# Nanobody variants against a Flavobacteriales four helix bundle protein

Target, a four helix bundle protein from Flavobacteriales: MGLVYDLNLWKEAHQLVLEVYKTVDKFPKSEIFALSSQMKRCAVSVTANIVEGYKKQTKAHQIHFYNISDTSLEELKYYFILSKDLNYITEEEYKILISKSEEVGKMITGYIKHIKSK

Starting nanobody, numbered sequentially along the chain: EVQLVESGGGLVQPGGSLRLSCVGSGRGFSKYALGWYRQAPGQEPEFLARIYPKGATLYADSVKGRFTISRDLAKSTVYLQMDYLKPEDTAVYYCNAHLPRTDEQAWGQGTQVTVSS

Folding the sequences together gives this model.
């Protein structure tokens, strides 16, 4: 029974992580411990903080972790811009990644609003 | 091909600061992504910071907020400003140049940084 794992937010965030891992596999080897590593860590941080927030007992603590998740998501979007500017990904790949990230961001915001309305 | 020479290492007390410099020679310095790595004895090399040709920067989490990469293209130099140094920052620090979209890299000889009370 993984209640957090049933959330659409978690499922979409997890899919974004998988897409980032696939995307960075084609980056130059010089990036393995630099940009590639930072992008993977950043993507995982989005999902990890959703899990952390889901388990907190107070509204304030839940919102805190969901805000950290949202901040990690904004950092990840920057890495997509950088990757496009370096020609590591195409404009089409960039648009897909940004669109997935924006959908996750809307869900995080929606969860924060839901928590505040209780 | 660019050749790189680091300087500015030394002994510093915990909490102190150092500025490393790396001077490049050869054509096309501005086309390189420039970076800093370090390696402590018995450990794998660790990425610290990179500045890309258009000026974007990237930092490892371990040094974010304490280290600052910058460059002076007119002097063909890249810098690493290191603040709030800790004993765990002790390592040989290497300057690196990488042509984006390739696996070609150039490395400096390294400069020792020792943080000890």
């Amino acid at each position: 029974m993984g209640l957090v794992y049933d959330l659409n937010l978690w499922k979409e965030a997890h899919q974004l992580v998988l897409e980032v891992y696939k995307t960075v596999d084609k980056f130059p080897k010089s990036e393995i411990f630099a940009l590639s590593s930072q992008m993977k860590r950043c993507a995982v941080s989005v999902t990890a903080n959703i899990v952390e927030g889901y388990k907190k007992q107070t509204k304030a603590h839940q919102i805190h972790f969901y805000n950290i998740s949202d901040t990690s998501l904004e950092e990840l979007k920057y890495y997509f811009i950088l990757s496009k500017d370096l020609n590591y990904i195409t404009e089409e790949e960039y648009k897909i990644l940004i669109s997935k990230s924006e959908e996750v961001g809307k869900m995080i915001t929606g969860y924060i609003k839901h928590i505040k309305s209780k | 091909e660019v050749q790189l020479v680091e300087s500015g290492g030394g002994l510093v007390q915990p909490g102190g600061s150092l500025r490393l410099s790396c001077v490049g020679s050869g054509r096309g310095f501005s086309k390189y992504a420039l970076g800093w790595y370090r390696q402590a004895p018995g450990q794998e090399p660790e990425f610290l910071a990179r500045i890309y040709p258009k000026g974007a920067t990237l930092y490892a989490d371990s040094v974010k907020g304490r280290f600052t990469i910058s460059r002076d293209l007119a002097k063909s130099t890249v810098y690493l400003q290191m603040d709030y140094l800790k004993p765990e920052d002790t390592a040989v620090y290497y300057c690196n140049a990488h042509l984006p979209r390739t696996d070609e890299q150039a490395w400096g000889q390294g400069t020792q940084v020792t943080v000890s009370s």

All structures and binding outcomes here come from computation, not experiment.

1. L58V/P100A/R101N/T102S ranks lower than the starting design, which remains the current lead. In CDR2, L58 lies against target A34, L35, Q38 and Y79, while the shorter valine reaches only L35 and Q38. In CDR3, N101 gives up the arginine's contact with target N87, and A100 and S102 add little. Reduced packing may explain the drop, though no mutation is isolated.

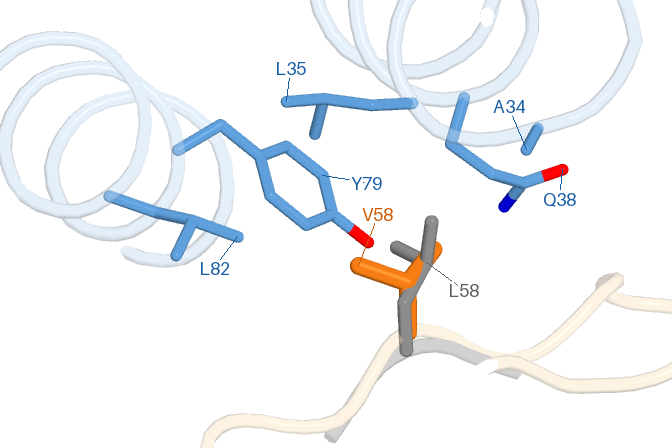
L58V near target A34, L35, Q38, Y79 and L82, with the old side chain gray, the new one orange and target residues blue. These views use one predicted model apiece and draw its polar contacts as dashes; the discussion ignores those that don't recur across predictions.

2. R50K is predicted to be beneficial and becomes the current lead. Like the arginine, this CDR2 lysine forms a salt bridge with target E31 and a hydrogen bond to the backbone of target S30. The contacts do not explain the gain, although a slimmer side chain may fit more easily.

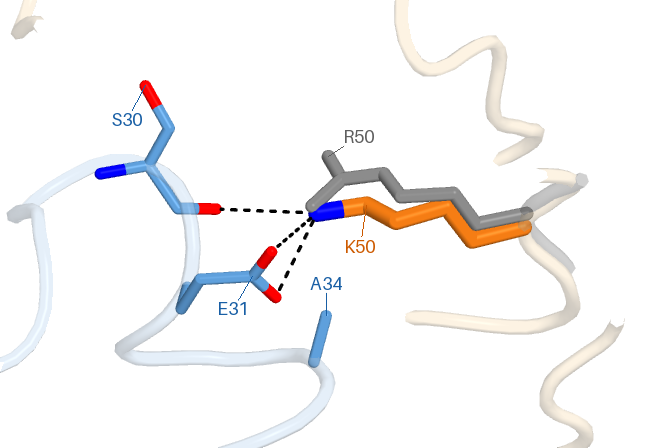
R50K beside target S30, E31 and A34.

3. K50Q/H98I/R101G/E104D ranks higher, and all four mutations are carried forward. Q50 trades the lysine's interactions for a hydrogen bond to target E31. In CDR3, I98 extends the histidine's contact with target S30 to E31. G101 bonds through its backbone to target Y88, where arginine touched that residue and bonded to the N87 backbone. D104 only grazes target S30. Binder T102 also gains a backbone hydrogen bond to target S30, and framework F47 reaches target Q38. CDR3 may sit more snugly, but the credit cannot be divided.

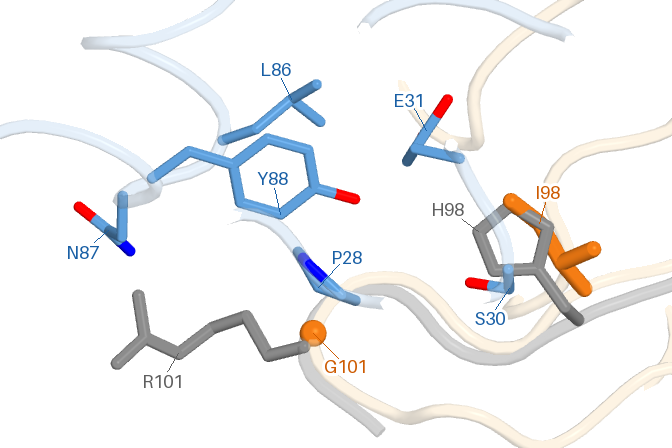
H98I and R101G with target P28, S30, E31, L86, N87 and Y88.

4. Q50E/T57R/G101L/T102N is a much poorer predicted binder than the current lead and cannot be placed reliably on the target. Q50E puts a negative charge where glutamine bonded to target E31, which could cause repulsion. In the current lead, T57, G101 and T102 make backbone hydrogen bonds to target Y78, Y88 and S30, respectively, and larger side chains might disturb these.

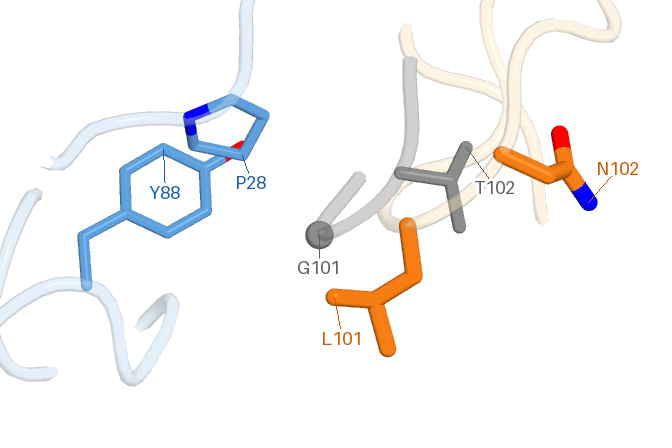
G101L and T102N overlaid on the earlier pose, near target P28 and Y88.

5. For G28D/A33M/T57K/I98V the predicted effect is negative. V98 touches target S30 but no longer E31, and K57 loses the backbone hydrogen bond to target Y78. In CDR1, D28 makes no lasting contact and M33 only brushes target S30, E31 and Y88. Binder Y52, L58 and G101 also lose contacts with target L82, Q38 and Y88, respectively, suggesting a generally looser fit.

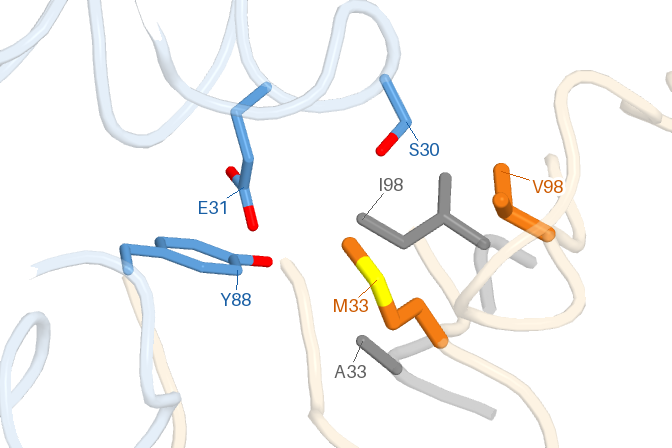
I98V and A33M near target S30, E31 and Y88.

6. T102S is predicted to be neutral and is not kept. Serine retains the hydrogen bond to target S30, as expected for a bond made by the binder's backbone, so the threonine methyl seems dispensable. A new contact between binder Q105 and target S30 brings no evident benefit.

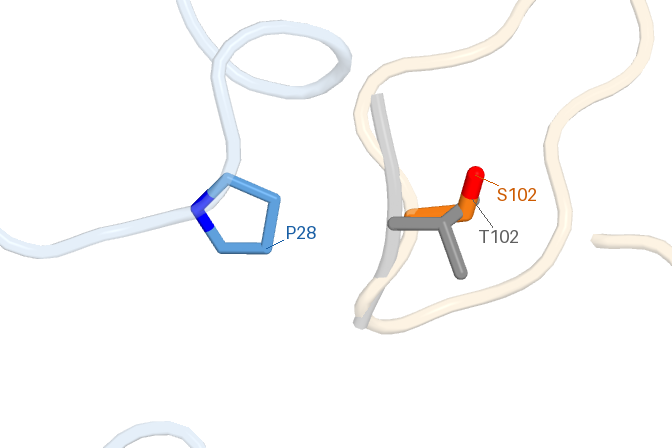
T102S next to target P28.

7. I98F/T102S is a better predicted binder and becomes the current lead. F98 covers target S30 and E31, as isoleucine did, and S102 keeps its backbone bond. Binder P100 now rests against target L86 and Q105 against target S30, while F47 loses target Q38. Since T102S alone is neutral, the gain probably comes from F98, whose broad ring may fill the space better and help seat CDR3.

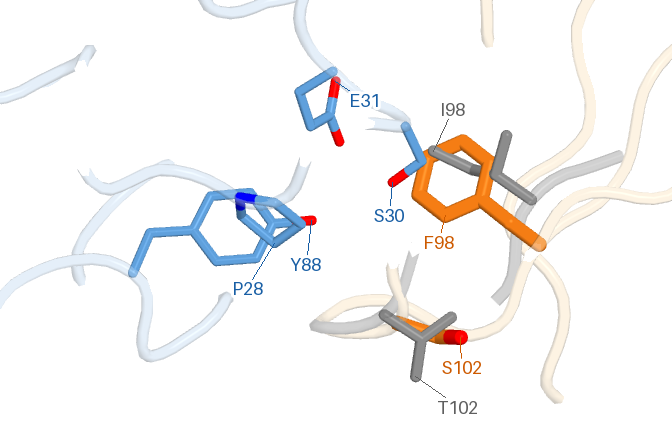
I98F and T102S with target P28, S30, E31 and Y88.

8. Y52I/T57L/F98Y/D103K ranks far lower, with no dependable binding geometry. In the current lead, Y52 of CDR2 hydrogen-bonds to target E31 and lies against L82 and L86, a dual role isoleucine cannot fill. D103K reverses the charge of a residue that contacts target K29 and bonds to its backbone. Either could be costly, as could the hydroxyl added at 98. T57 had only a faint contact with target Y78 to lose.

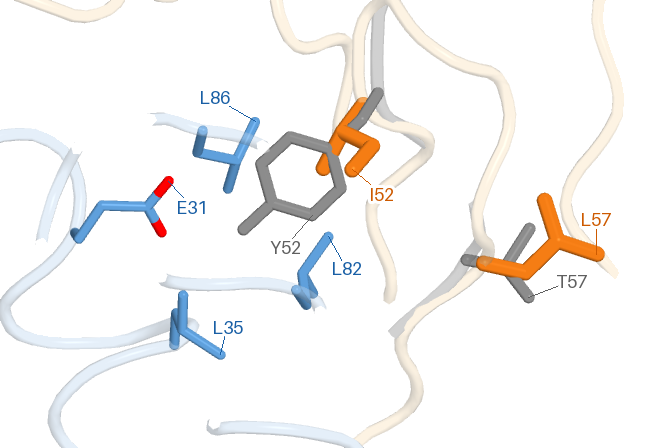
Y52I and T57L overlaid on the earlier pose, near target E31, L35, L82 and L86.

9. Q50R is predicted to be deleterious, so glutamine stays. Arginine restores the salt bridge with target E31 and the hydrogen bond to the S30 backbone, but binder S102 loses its own bond to that serine. Arginine has now ranked below both lysine and glutamine, suggesting that its bulky tip costs more in fit than the charge pairing returns.

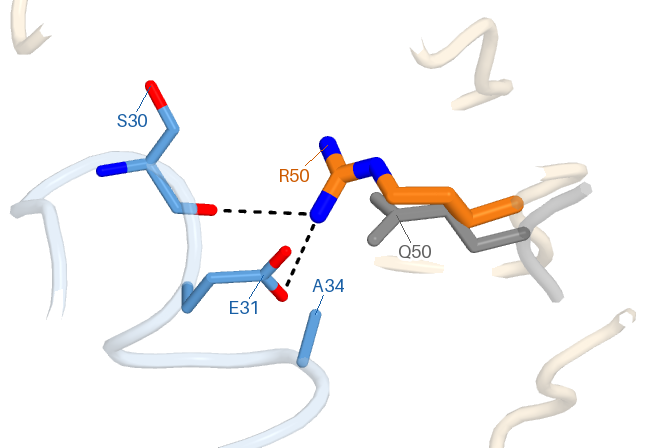
Q50R beside target S30, E31 and A34.

10. The predicted effect of Y52D/T57R/Y59A/P100V is strongly negative, and the complex is too uncertain to assign contacts. Y52D removes the ring from target L82 and L86 and brings an acid toward E31. P100V replaces the rigid residue touching target L86. Y59 bonds to target Q38 through its backbone, so any harm from alanine may be indirect, and the part played by R57 is unclear.

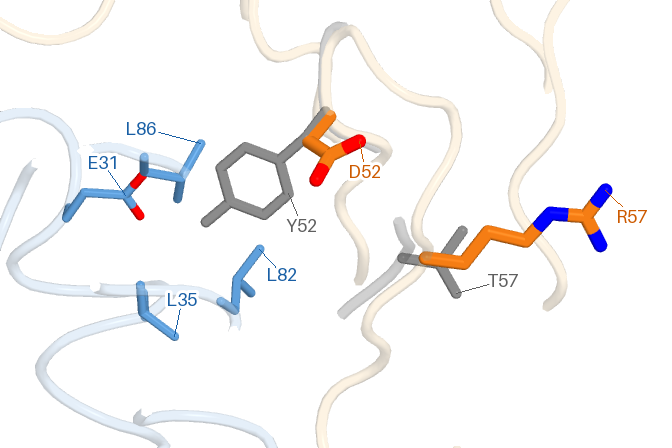
Y52D and T57R overlaid on the earlier pose, near target E31, L35, L82 and L86.

11. P100I/D103Y is a far poorer predicted binder and yields no trustworthy placement. Isoleucine could in principle cover target L86, but it lacks proline's restraint on the loop backbone. Tyrosine replaces the small acid bonded to the backbone of target K29 with a large neutral ring. Either change might unseat CDR3.

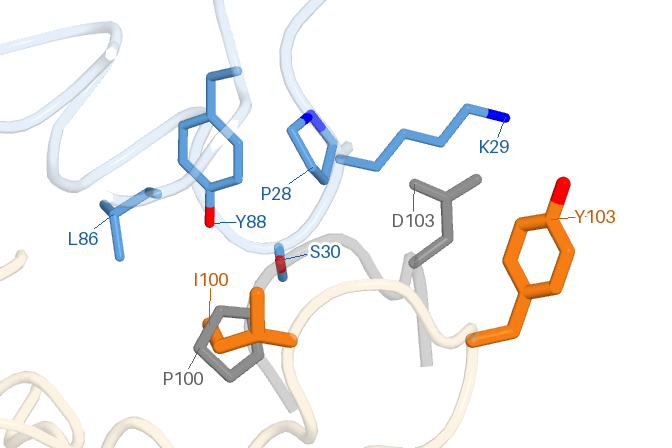
D103Y and P100I overlaid on the earlier pose, near target P28, K29, S30, L86 and Y88.

12. Y52F/L58R/F98V/G101R ranks much lower, and its position on the target is unresolved. F52 lacks the hydroxyl for bonding to target E31, and R58 brings charge to the largely nonpolar patch around target A34, L35 and Y79. V98 offers less surface to target S30 and E31, while R101 restores bulk where glycine bonded to target Y88. Each is a plausible cause.

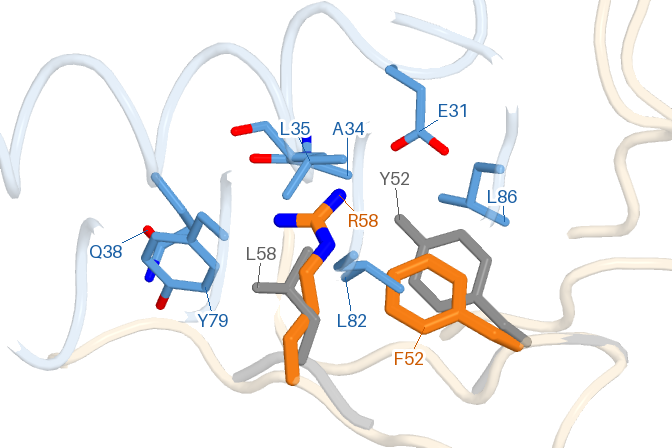
L58R and Y52F overlaid on the earlier pose, near target E31, A34, L35, Q38, Y79, L82 and L86.

13. Y52F/P100F/S102M/Q105L is predicted to be strongly deleterious, with no credible bound arrangement. Besides removing the hydroxyl at 52, it puts a bulky ring in place of the proline against target L86. Hydrophobic side chains also replace polar S102 and Q105, which both meet target S30, and may suit that polar spot poorly.

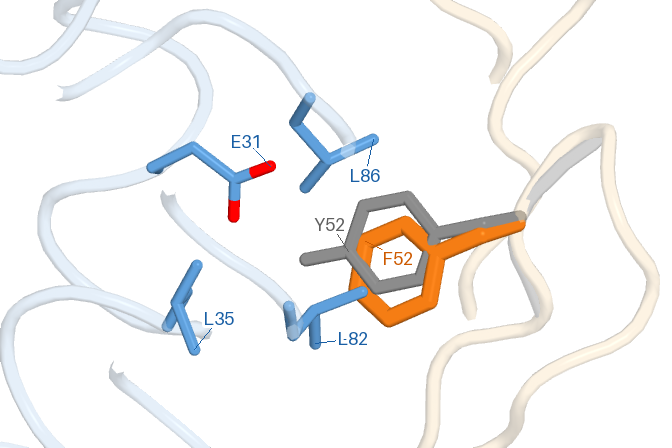
Y52F overlaid on the earlier pose, near target E31, L35, L82 and L86.

14. With Y52D/L58I/P100I/Q105N the predicted effect is large and negative, and docking is again uncertain. L58I and Q105N are conservative changes near target L35 and S30, respectively. Suspicion falls more on the acid introduced near target E31 and the proline lost beside target L86, since both mutations also occur in earlier variants that rank far lower.

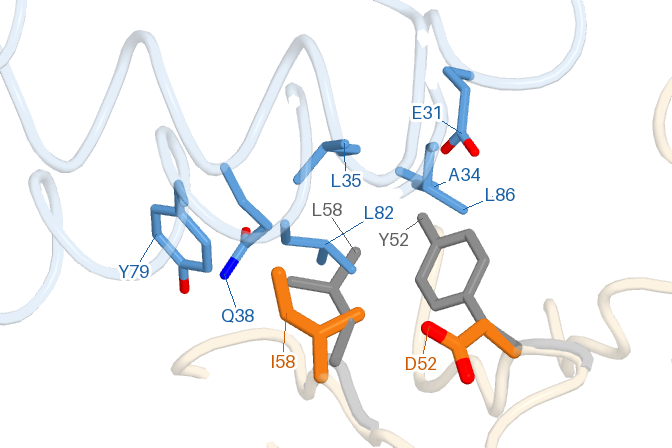
L58I and Y52D overlaid on the earlier pose, near target E31, A34, L35, Q38, Y79, L82 and L86.

15. L58I/D103E ranks about level with the current lead and is not adopted. I58 holds target A34, L35 and Y79 but loses Q38. E103 keeps the interactions with target K29 and also reaches P28, while binder T57 regains its backbone bond to target Y78. Both positions seem to tolerate similar chemistry, although opposing effects could be cancelling.

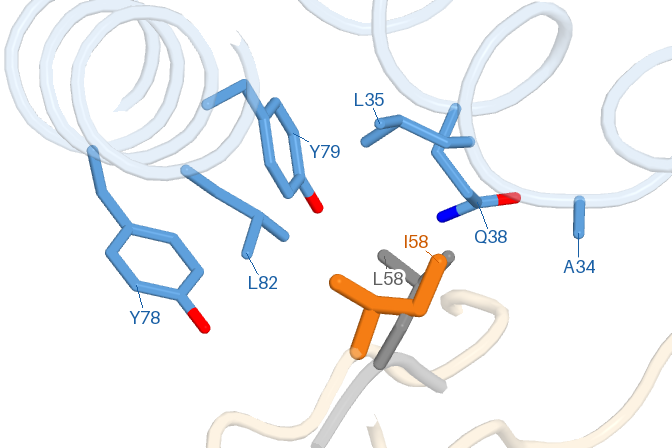
L58I with target A34, L35, Q38, Y78, Y79 and L82.

16. F98V is a much poorer predicted binder, leaving the current lead unchanged. Valine touches target S30 but not E31, and binder P100 loses contact with target L86. This single mutation supports the inference that the ring at 98 both covers the target and holds the neighbouring loop in place.

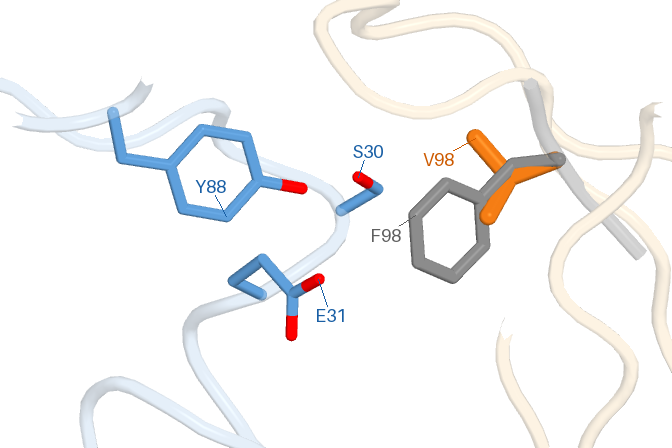
F98V near target S30, E31 and Y88.

The best design overall is variant 7, which differs from the start by R50Q/H98F/R101G/T102S/E104D. It ranks far higher than the starting nanobody, and its interface is predicted with moderate confidence.

Final sequence: EVQLVESGGGLVQPGGSLRLSCVGSGRGFSKYALGWYRQAPGQEPEFLAQIYPKGATLYADSVKGRFTISRDLAKSTVYLQMDYLKPEDTAVYYCNAFLPGSDDQAWGQGTQVTVSS

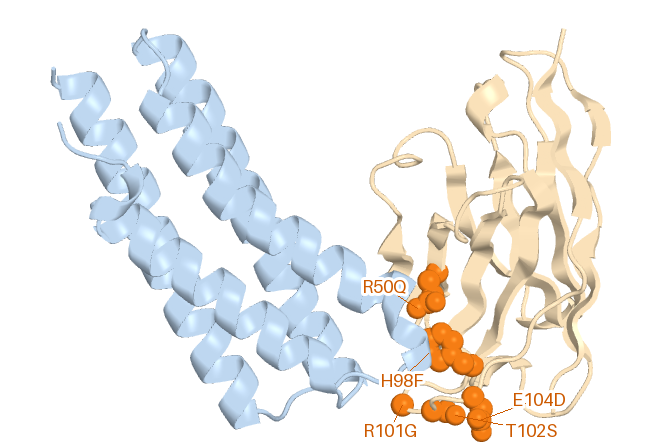
The final complex, with the target pale blue, the binder pale orange and side chains that differ from the start as orange spheres.

The predictions favor a binder that closely surrounds target S30 and E31. The clearest preferences are phenylalanine at binder position 98, where valine is very costly, and glutamine or lysine over arginine at 50. A salt bridge to target E31 appears unnecessary.

In CDR2, they favor keeping Y52 to bond with target E31 and cover L82 and L86, and leucine or isoleucine at 58 for the patch around target A34, L35 and Y79. In CDR3, the favored pattern is P100 against target L86, glycine at 101 and serine or threonine at 102 for backbone bonds, and an acid at 103 beside target K29. Unmutated framework residues complete the modelled interface: F47 meets target F33 and A34, and K64 pairs with target E75, though binder D61 sits near that same negative charge.

The predictions argue against replacing binder Y52 or P100, placing acids near target E31, and putting basic or aromatic residues at binder position 103. These cautions are less certain, because each rests on variants carrying several mutations.